# Side-chain changes in a minibinder for glia maturation factor

Glia maturation factor is a small protein of the ADF/cofilin family that regulates actin networks through the Arp2/3 complex.

Target sequence: MSDSLVVCEVDPELKEKLRKFRFRKETDNAAIIMKVDKDRQMVVLEEEFQNISPDELKMELPERQPRFVVYSYKYVHDDGRVSYPLCFIFSSPVGCKPEQQMMYAGSKNRLVQTAELTKVFEIRTTDDLTEAWLQEKLAFFR

The binding site centred on a target helix running from P98 to R110. Its nonpolar face presented P98, M102, A105 and G106, followed by the polar K108, N109 and R110. The target's N-terminal segment, D3 to V7, also contributed, as did the loop preceding the helix and a charged patch at E122 and R124.

Starting binder sequence: PSREELIEDLRGFLRAFAKAQREFPEQTNALIDELEAGGDREAVLRAIDGKVEDFLDMKYAFEREFKLYVDQLYAQ

In silico complex, binder last:
Amino acid sequence: MSDSLVVCEVDPELKEKLRKFRFRKETDNAAIIMKVDKDRQMVVLEEEFQNISPDELKMELPERQPRFVVYSYKYVHDDGRVSYPLCFIFSSPVGCKPEQQMMYAGSKNRLVQTAELTKVFEIRTTDDLTEAWLQEKLAFFR
Amino acid sequence: PSREELIEDLRGFLRAFAKAQREFPEQTNALIDELEAGGDREAVLRAIDGKVEDFLDMKYAFEREFKLYVDQLYAQ
Repeated sequence: MSDSLVVCEVDPELKEKLRKFRFRKETDNAAIIMKVDKDRQMVVLEEEFQNISPDELKMELPERQPRFVVYSYKYVHDDGRVSYPLCFIFSSPVGCKPEQQMMYAGSKNRLVQTAELTKVFEIRTTDDLTEAWLQEKLAFFR
Repeated sequence: PSREELIEDLRGFLRAFAKAQREFPEQTNALIDELEAGGDREAVLRAIDGKVEDFLDMKYAFEREFKLYVDQLYAQ
């Protein structure tokens, strides 16, 4: 085999976790943080969180490494209706190692398809991940 | 970041993109061979579409990151 691929497969355990997460019934904010495991050439689960706000989630992301996030966010609409949109967030901070940036970029679509999500966002610094930012992005999907 | 670090990262992006450019045709040709050999037409075509999408995402990331590094060198 020539050089290894830059595009990573989704770890089967992560695939099952994403399926369960998509159908969760809980009404708190919840997140899954995922990373590329270069040695296995797979996107793998890094950590799960329950009852986590956007500001708290921001603090769990590395400032100088990329990550993928799926976030279930309790969103209160202008008319008082409540929903729990699932948000895919690609945290791609400026200054990450080039090879990491390319591996994550090339692996994003397969992960998004596996998660079966349509609300896909990107941040270029972990500081961008705020409740105000997320509410603005979600208001666009009304 | 120092001038030397920026230059090293530019070279890194060039290497990473060169790898993607080499791998994309290789992998896509393997899928085209599968299509010719009578593979599942719909599944193979979807896989080809996926390879194209992955490559375009890598090209976009390369263009964006490379420009950011060049802009930083201009600022020095």

This 76-residue minibinder met the site with two helices. Each step mutated the current lead, meaning the best design so far, and was judged against it. All structures and changes in binding came from computation, and none was measured.

## Step 1: E65K and Y69R

Together, E65K and Y69R on helix 2 made a far poorer predicted binder. Binder E65 had formed a salt bridge with target R124, while Y69 had grazed target G95 and C96. The variant could not be placed reliably, so its contacts were unknown. Repulsion between the new lysine and target R124 was a plausible cause, but this step did not separate the mutations.

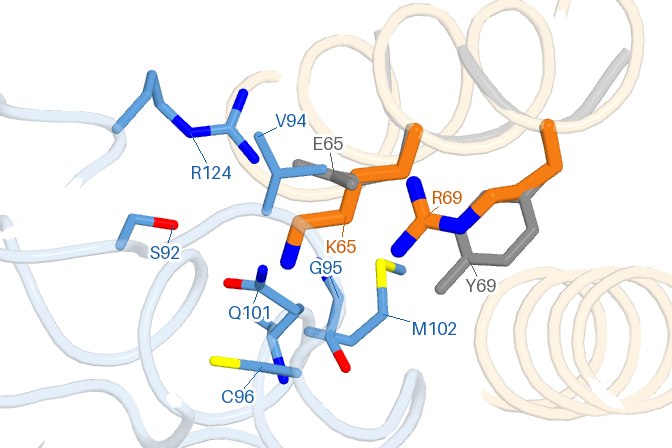
E65K and Y69R are overlaid on the earlier pose, with old side chains in gray, new ones in orange, and target residues including G95, C96 and R124 in blue. Here and below, any dashes link polar atoms that lie close in one sampled model; only those that persist from model to model count as bonds in the text.

## Step 2: E65N

E65N left predicted affinity about the same and was not kept. The salt bridge to target R124 became a hydrogen bond, and the asparagine also rested against target Q101. Elsewhere, binder D57 gained contact with target G106, and binder A61 with target M102. A neutral polar group apparently sufficed here while it still engaged the arginine.

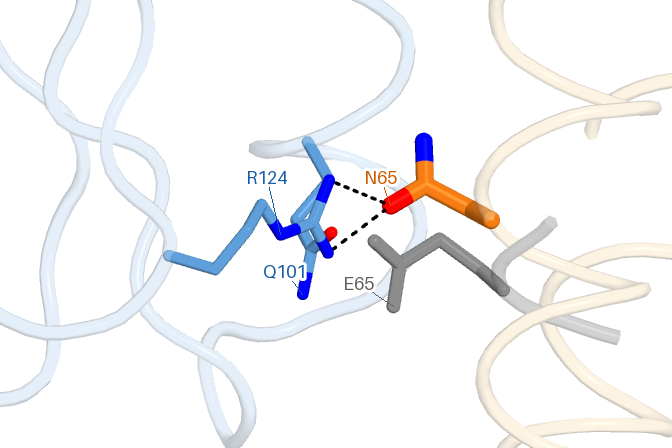
E65N is shown with target Q101 and R124.

## Step 3: A61T

With A61T on helix 2, predicted affinity increased greatly, and the variant became the current lead. Alanine had scarcely reached target M102 and A105, whereas threonine packed against both. Its slightly larger, branched side chain probably filled spare room over the target helix. Meanwhile, binder D54 exchanged its salt bridge with target R110 for a hydrogen bond to target N109.

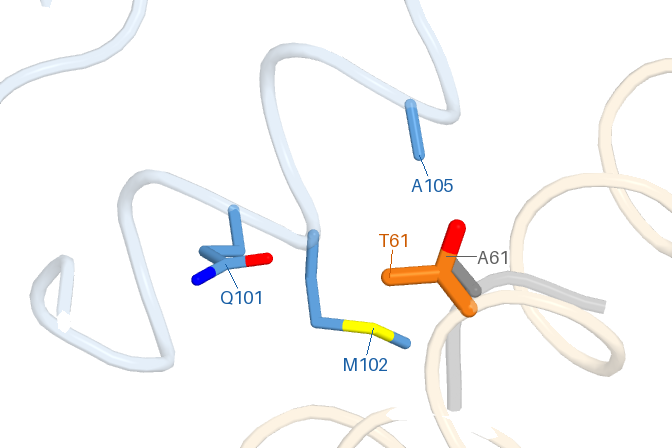
A61T is shown with target Q101, M102 and A105.

## Step 4: F17L and M58F

The variant carrying F17L on helix 1 and M58F on helix 2 was predicted to bind much more weakly. Binder F17 had lain against target M102, but leucine made no lasting contact. At binder position 58, phenylalanine kept target M102 and reached V6, yet gave up A105 and G106. Binder D57 also lost its links to target K108 and N109. Either a gap at 17 or a rigid ring at 58 could have spoiled the fit.

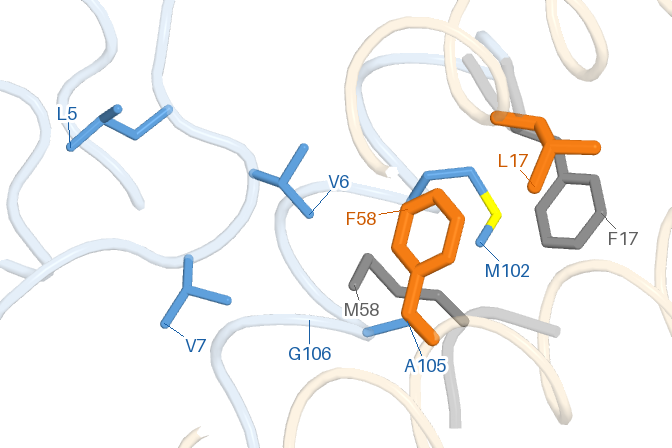
F17L and M58F appear with target V6, M102, A105 and G106.

## Step 5: D54N

D54N on helix 2 was predicted to impair binding. Aspartate had hydrogen-bonded to target N109, while asparagine leaned on target V7 instead. Binder E23 also lost its hydrogen bond to the backbone of target V6. Since aspartate and asparagine are similar in size, the result suggested that a charged hydrogen-bond acceptor suited this region, where target N109 lay between basic residues.

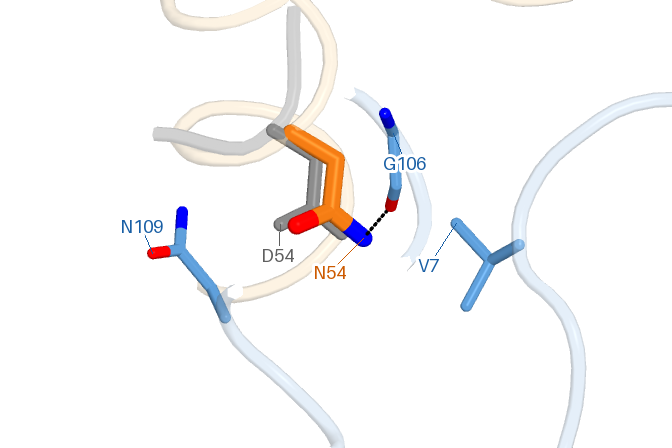
D54N is shown with target V7, G106 and N109.

## Step 6: A16L and L68E

Predicted affinity decreased sharply with A16L on helix 1 and L68E on helix 2. Binder A16 had contacted only target M102, and leucine added P98 and E99. However, binder L68 had packed against target V94, which glutamate hardly reached, and binder E23 lost its hold on target L5 and V6. Placing a charge beside a nonpolar valine may have outweighed the added packing, although neither mutation was tested alone.

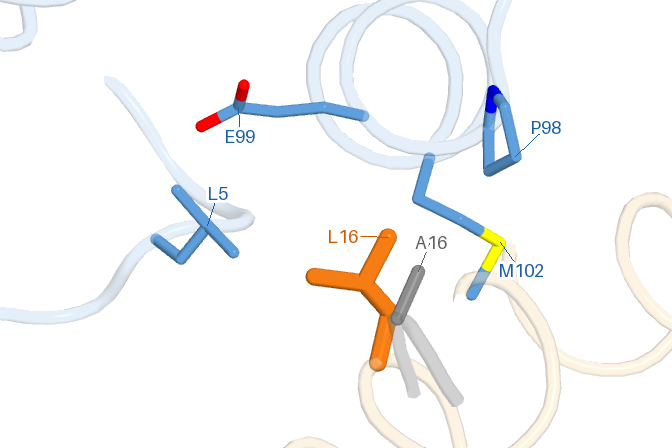
A16L is shown with target P98, E99 and M102.

## Step 7: Y69R

On its own, Y69R gave a better predicted binder and joined A61T in the current lead. Where tyrosine had only brushed the target loop, arginine hydrogen-bonded to the backbone of target C96 and to Q101. Binder E65 gained a hydrogen bond to target Q101 too. Arginine's long reach and donor groups probably suited these polar partners. This also pointed to E65K as the likelier problem in step 1, though that variant lacked A61T.

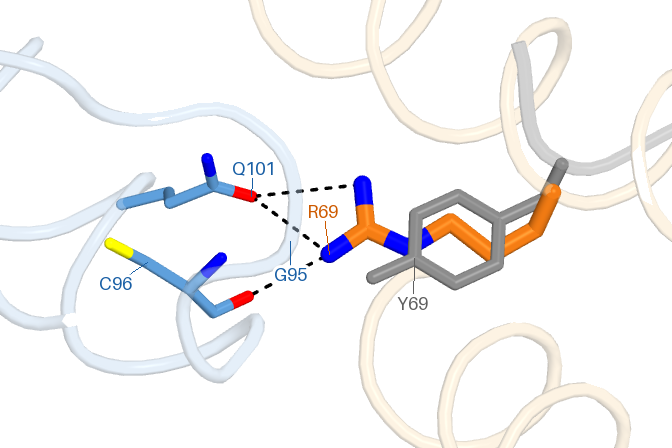
Y69R is shown with target G95, C96 and Q101.

## Step 8: D54M and M58Y

Combining D54M with M58Y was predicted to impair binding severely. Binder position 54 again traded its hydrogen bond to target N109 for contact with V7. Tyrosine at 58 lay against target V6 and M102, abandoning methionine's contacts with A105 and G106, and binder D57 lost its salt bridge to target K108. The parallels with steps 4 and 5 suggested that both mutations could have unsettled this end of the interface.

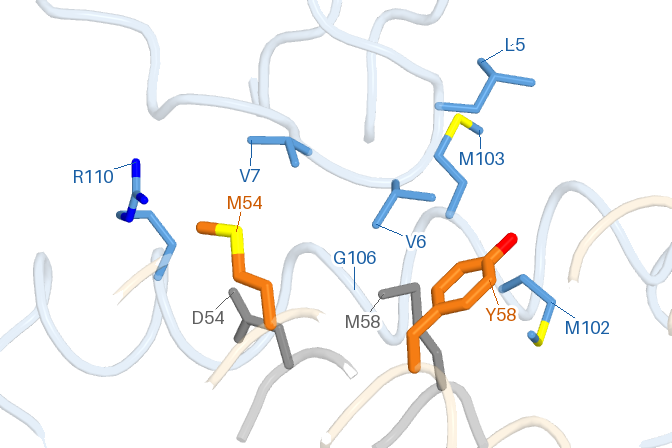
D54M and M58Y appear with target V6, V7, M102 and G106.

## Step 9: F13A and A16F

With F13A and A16F on helix 1, the binder was predicted to bind more tightly, and both mutations entered the current lead. Binder F13 had covered target P98, Q101 and M102, of which alanine retained only P98. The new F16 extended beyond target M102 to V6, E99 and M103. Binder D9 gained a salt bridge with target K97, while binder R69 lost its hydrogen bond to target Q101.

In effect, the aromatic ring moved one helical turn, to where it bridged the target's helix and N-terminal segment. That bridging may have explained the gain, but the credit belonged to the pair.

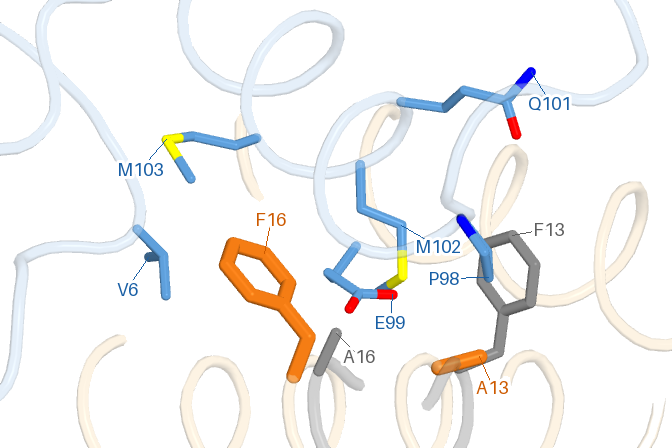
F13A and A16F appear with target V6, P98, E99, M102 and M103.

## Step 10: E65Q

Predicted affinity decreased with E65Q. Glutamine packed against target P98 and Q101 but lacked glutamate's salt bridge to R124 and hydrogen bond to Q101. The tolerated asparagine of step 2 had kept a bond to target R124, so losing that partner seemed more important than losing the charge itself.

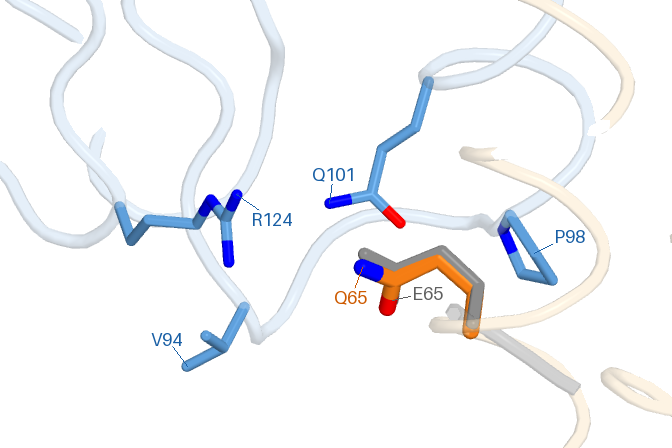
E65Q is shown with target P98, Q101 and R124.

## Step 11: F16R and E53Q

F16R, paired with E53Q on helix 2, produced a much poorer predicted binder. No dependable arrangement of the complex emerged. Binder F16 had nestled among target V6, E99, M102 and M103, whereas E53 had only skimmed target N109. A charged group in that largely nonpolar patch was therefore the more likely cause.

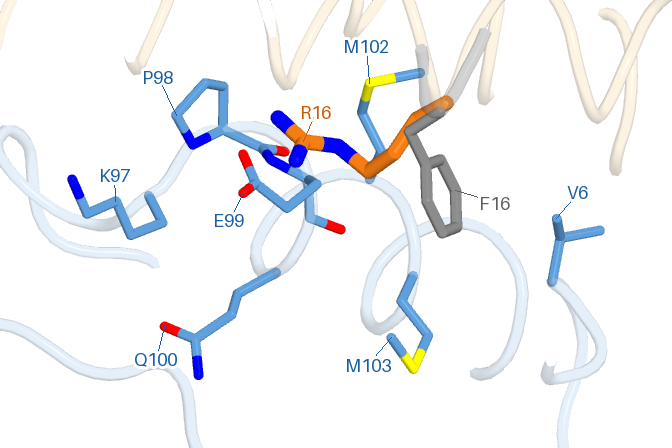
F16R is overlaid on the earlier pose beside target V6, E99, M102 and M103.

## Step 12: A13E

The A13E variant was predicted to bind more weakly. Glutamate touched target P98 just as alanine had, but binder F16 shifted its contacts toward target P98 and away from V6 and M103. A longer, charged side chain at 13 may thus have acted indirectly, by disturbing the neighbouring ring.

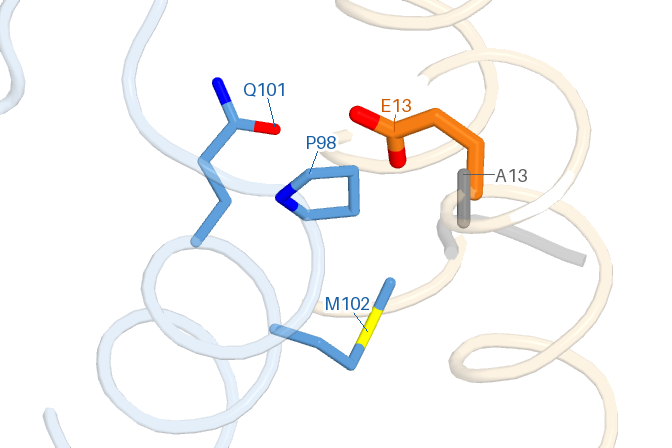
A13E is shown with target P98, Q101 and M102.

## Step 13: F16P and E53D

F16P with E53D caused a large decrease in predicted affinity, and the binder's position on the target became uncertain. Proline lacks a backbone amide hydrogen and tends to disrupt helices, and it also removed the ring that had spanned target V6 to M103. That seemed a likelier explanation than shortening binder E53, which had only marginal contact with target N109.

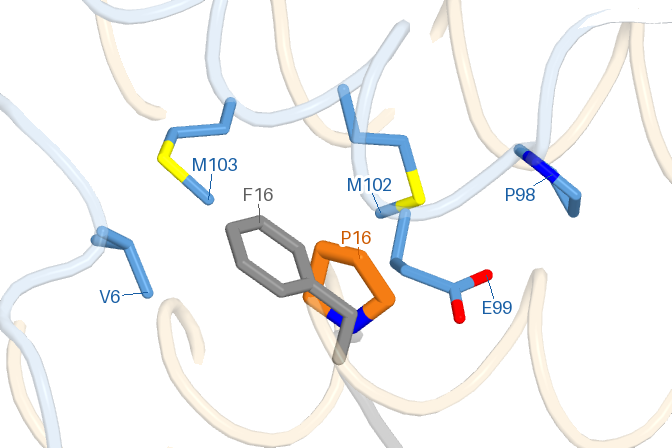
F16P is overlaid on the earlier pose beside target V6, M102 and M103.

## Step 14: R22M

R22M on helix 1 left predicted binding essentially unchanged and was not retained. Neither side chain made persistent contact with the target, which probably explained the tolerance. Binder K19 lost its hydrogen bond to the backbone of target S4 without evident cost.

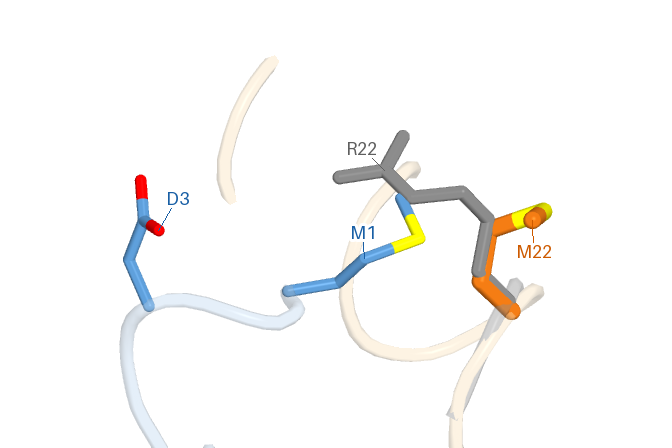
R22M is shown with target M1 and D3.

## Step 15: K19L and E53R

K19L on helix 1 and E53R on helix 2 gave a comparable predicted binder, so the current lead stayed. Lysine had contacted target D3 and V6 and hydrogen-bonded to S4, while leucine merely grazed V6. The new arginine settled against target N109, and binder D57 lost its salt bridge with target K108. Either the lost interactions mattered little, or gains and losses cancelled.

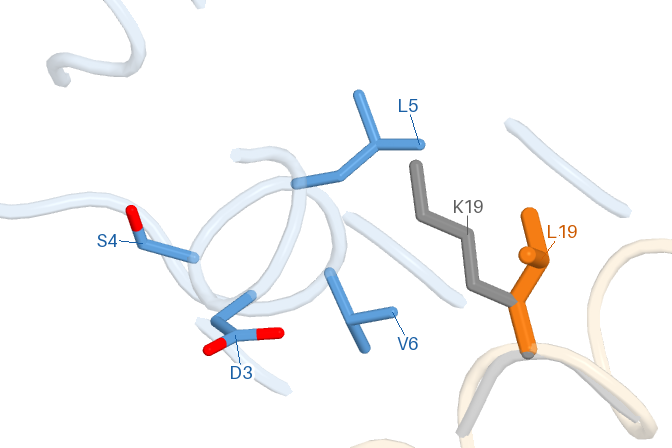
K19L is shown with target D3, S4, L5 and V6.

## Step 16: K19M and M58I

K19M and M58I together were predicted to improve binding, and both were carried forward. Methionine at 19 replaced lysine's contacts with packing on target L5. Binder E23 gained hydrogen bonds to target S4 and the L5 backbone, releasing the V6 backbone. At binder position 58, isoleucine kept target G106 and exchanged V6 for M102. Unlike the aromatic replacements, this compact side chain stayed against the glycine, perhaps allowing a closer fit. Each mutation's share remained unresolved.

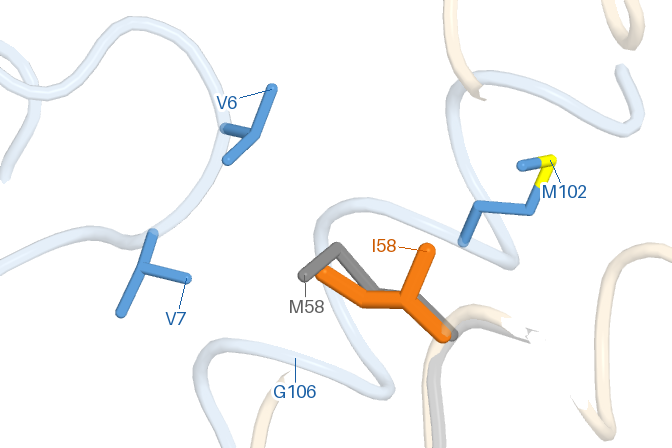
M58I is shown with target V6, V7, M102 and G106.

## Step 17: E5F

Predicted affinity held about level with E5F on helix 1, which was not adopted. Binder E5 had formed a salt bridge with target R64, and phenylalanine found no stable partner. The bridge apparently contributed little, as is common for ion pairs exposed to water.

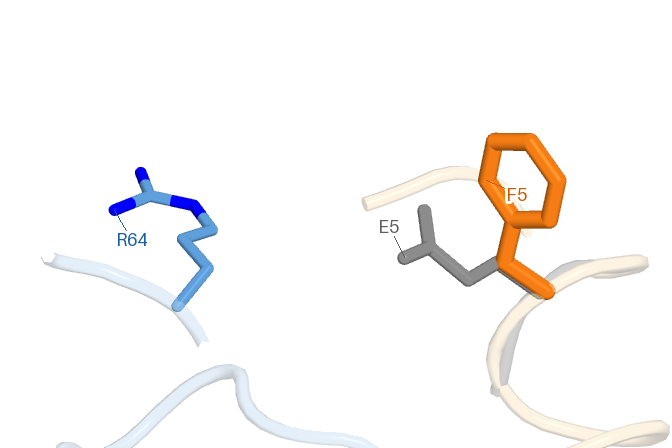
E5F is shown with target R64.

## The resulting design and the target's preferences

The best design overall came from step 16 and carried F13A, A16F, K19M, M58I, A61T and Y69R. It was predicted to bind far more tightly than the starting binder.

Final binder sequence: PSREELIEDLRGALRFFAMAQREFPEQTNALIDELEAGGDREAVLRAIDGKVEDFLDIKYTFEREFKLRVDQLYAQ

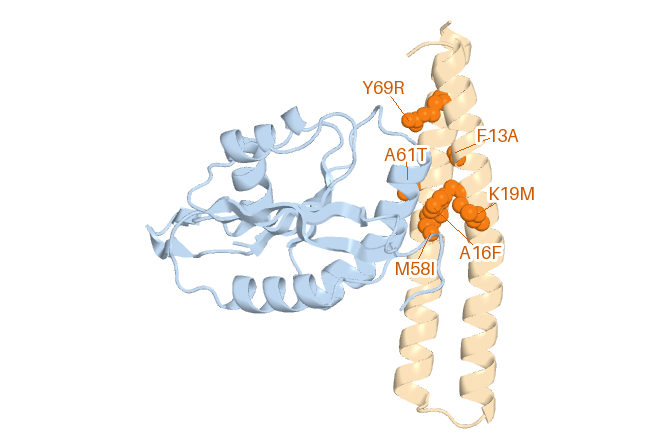
The whole final complex is shown with the target in pale blue, the binder in pale orange, and side chains that differ from the start as orange spheres.

The predictions favored close packing around target M102, supplied by binder F16, F17, I58, T61 and F62. Threonine at 61 gave the clearest gain from a single mutation. Phenylalanine at 16 was favored together with alanine at 13, and isoleucine at 58 together with methionine at 19.

Around this core, the predictions favored specific polar partners: aspartate at binder position 54 for target N109, glutamate or asparagine at 65 for target R124, and arginine at 69 for the backbone of target C96. Binder positions 5 and 22 tolerated the replacements tried.

On these predictions, the single mutations to avoid in the binder were A13E, D54N and E65Q. Paired mutations gave less certain warnings against arginine or proline at 16, leucine at 17, methionine at 54, aromatic rings at 58, lysine at 65 and glutamate at 68.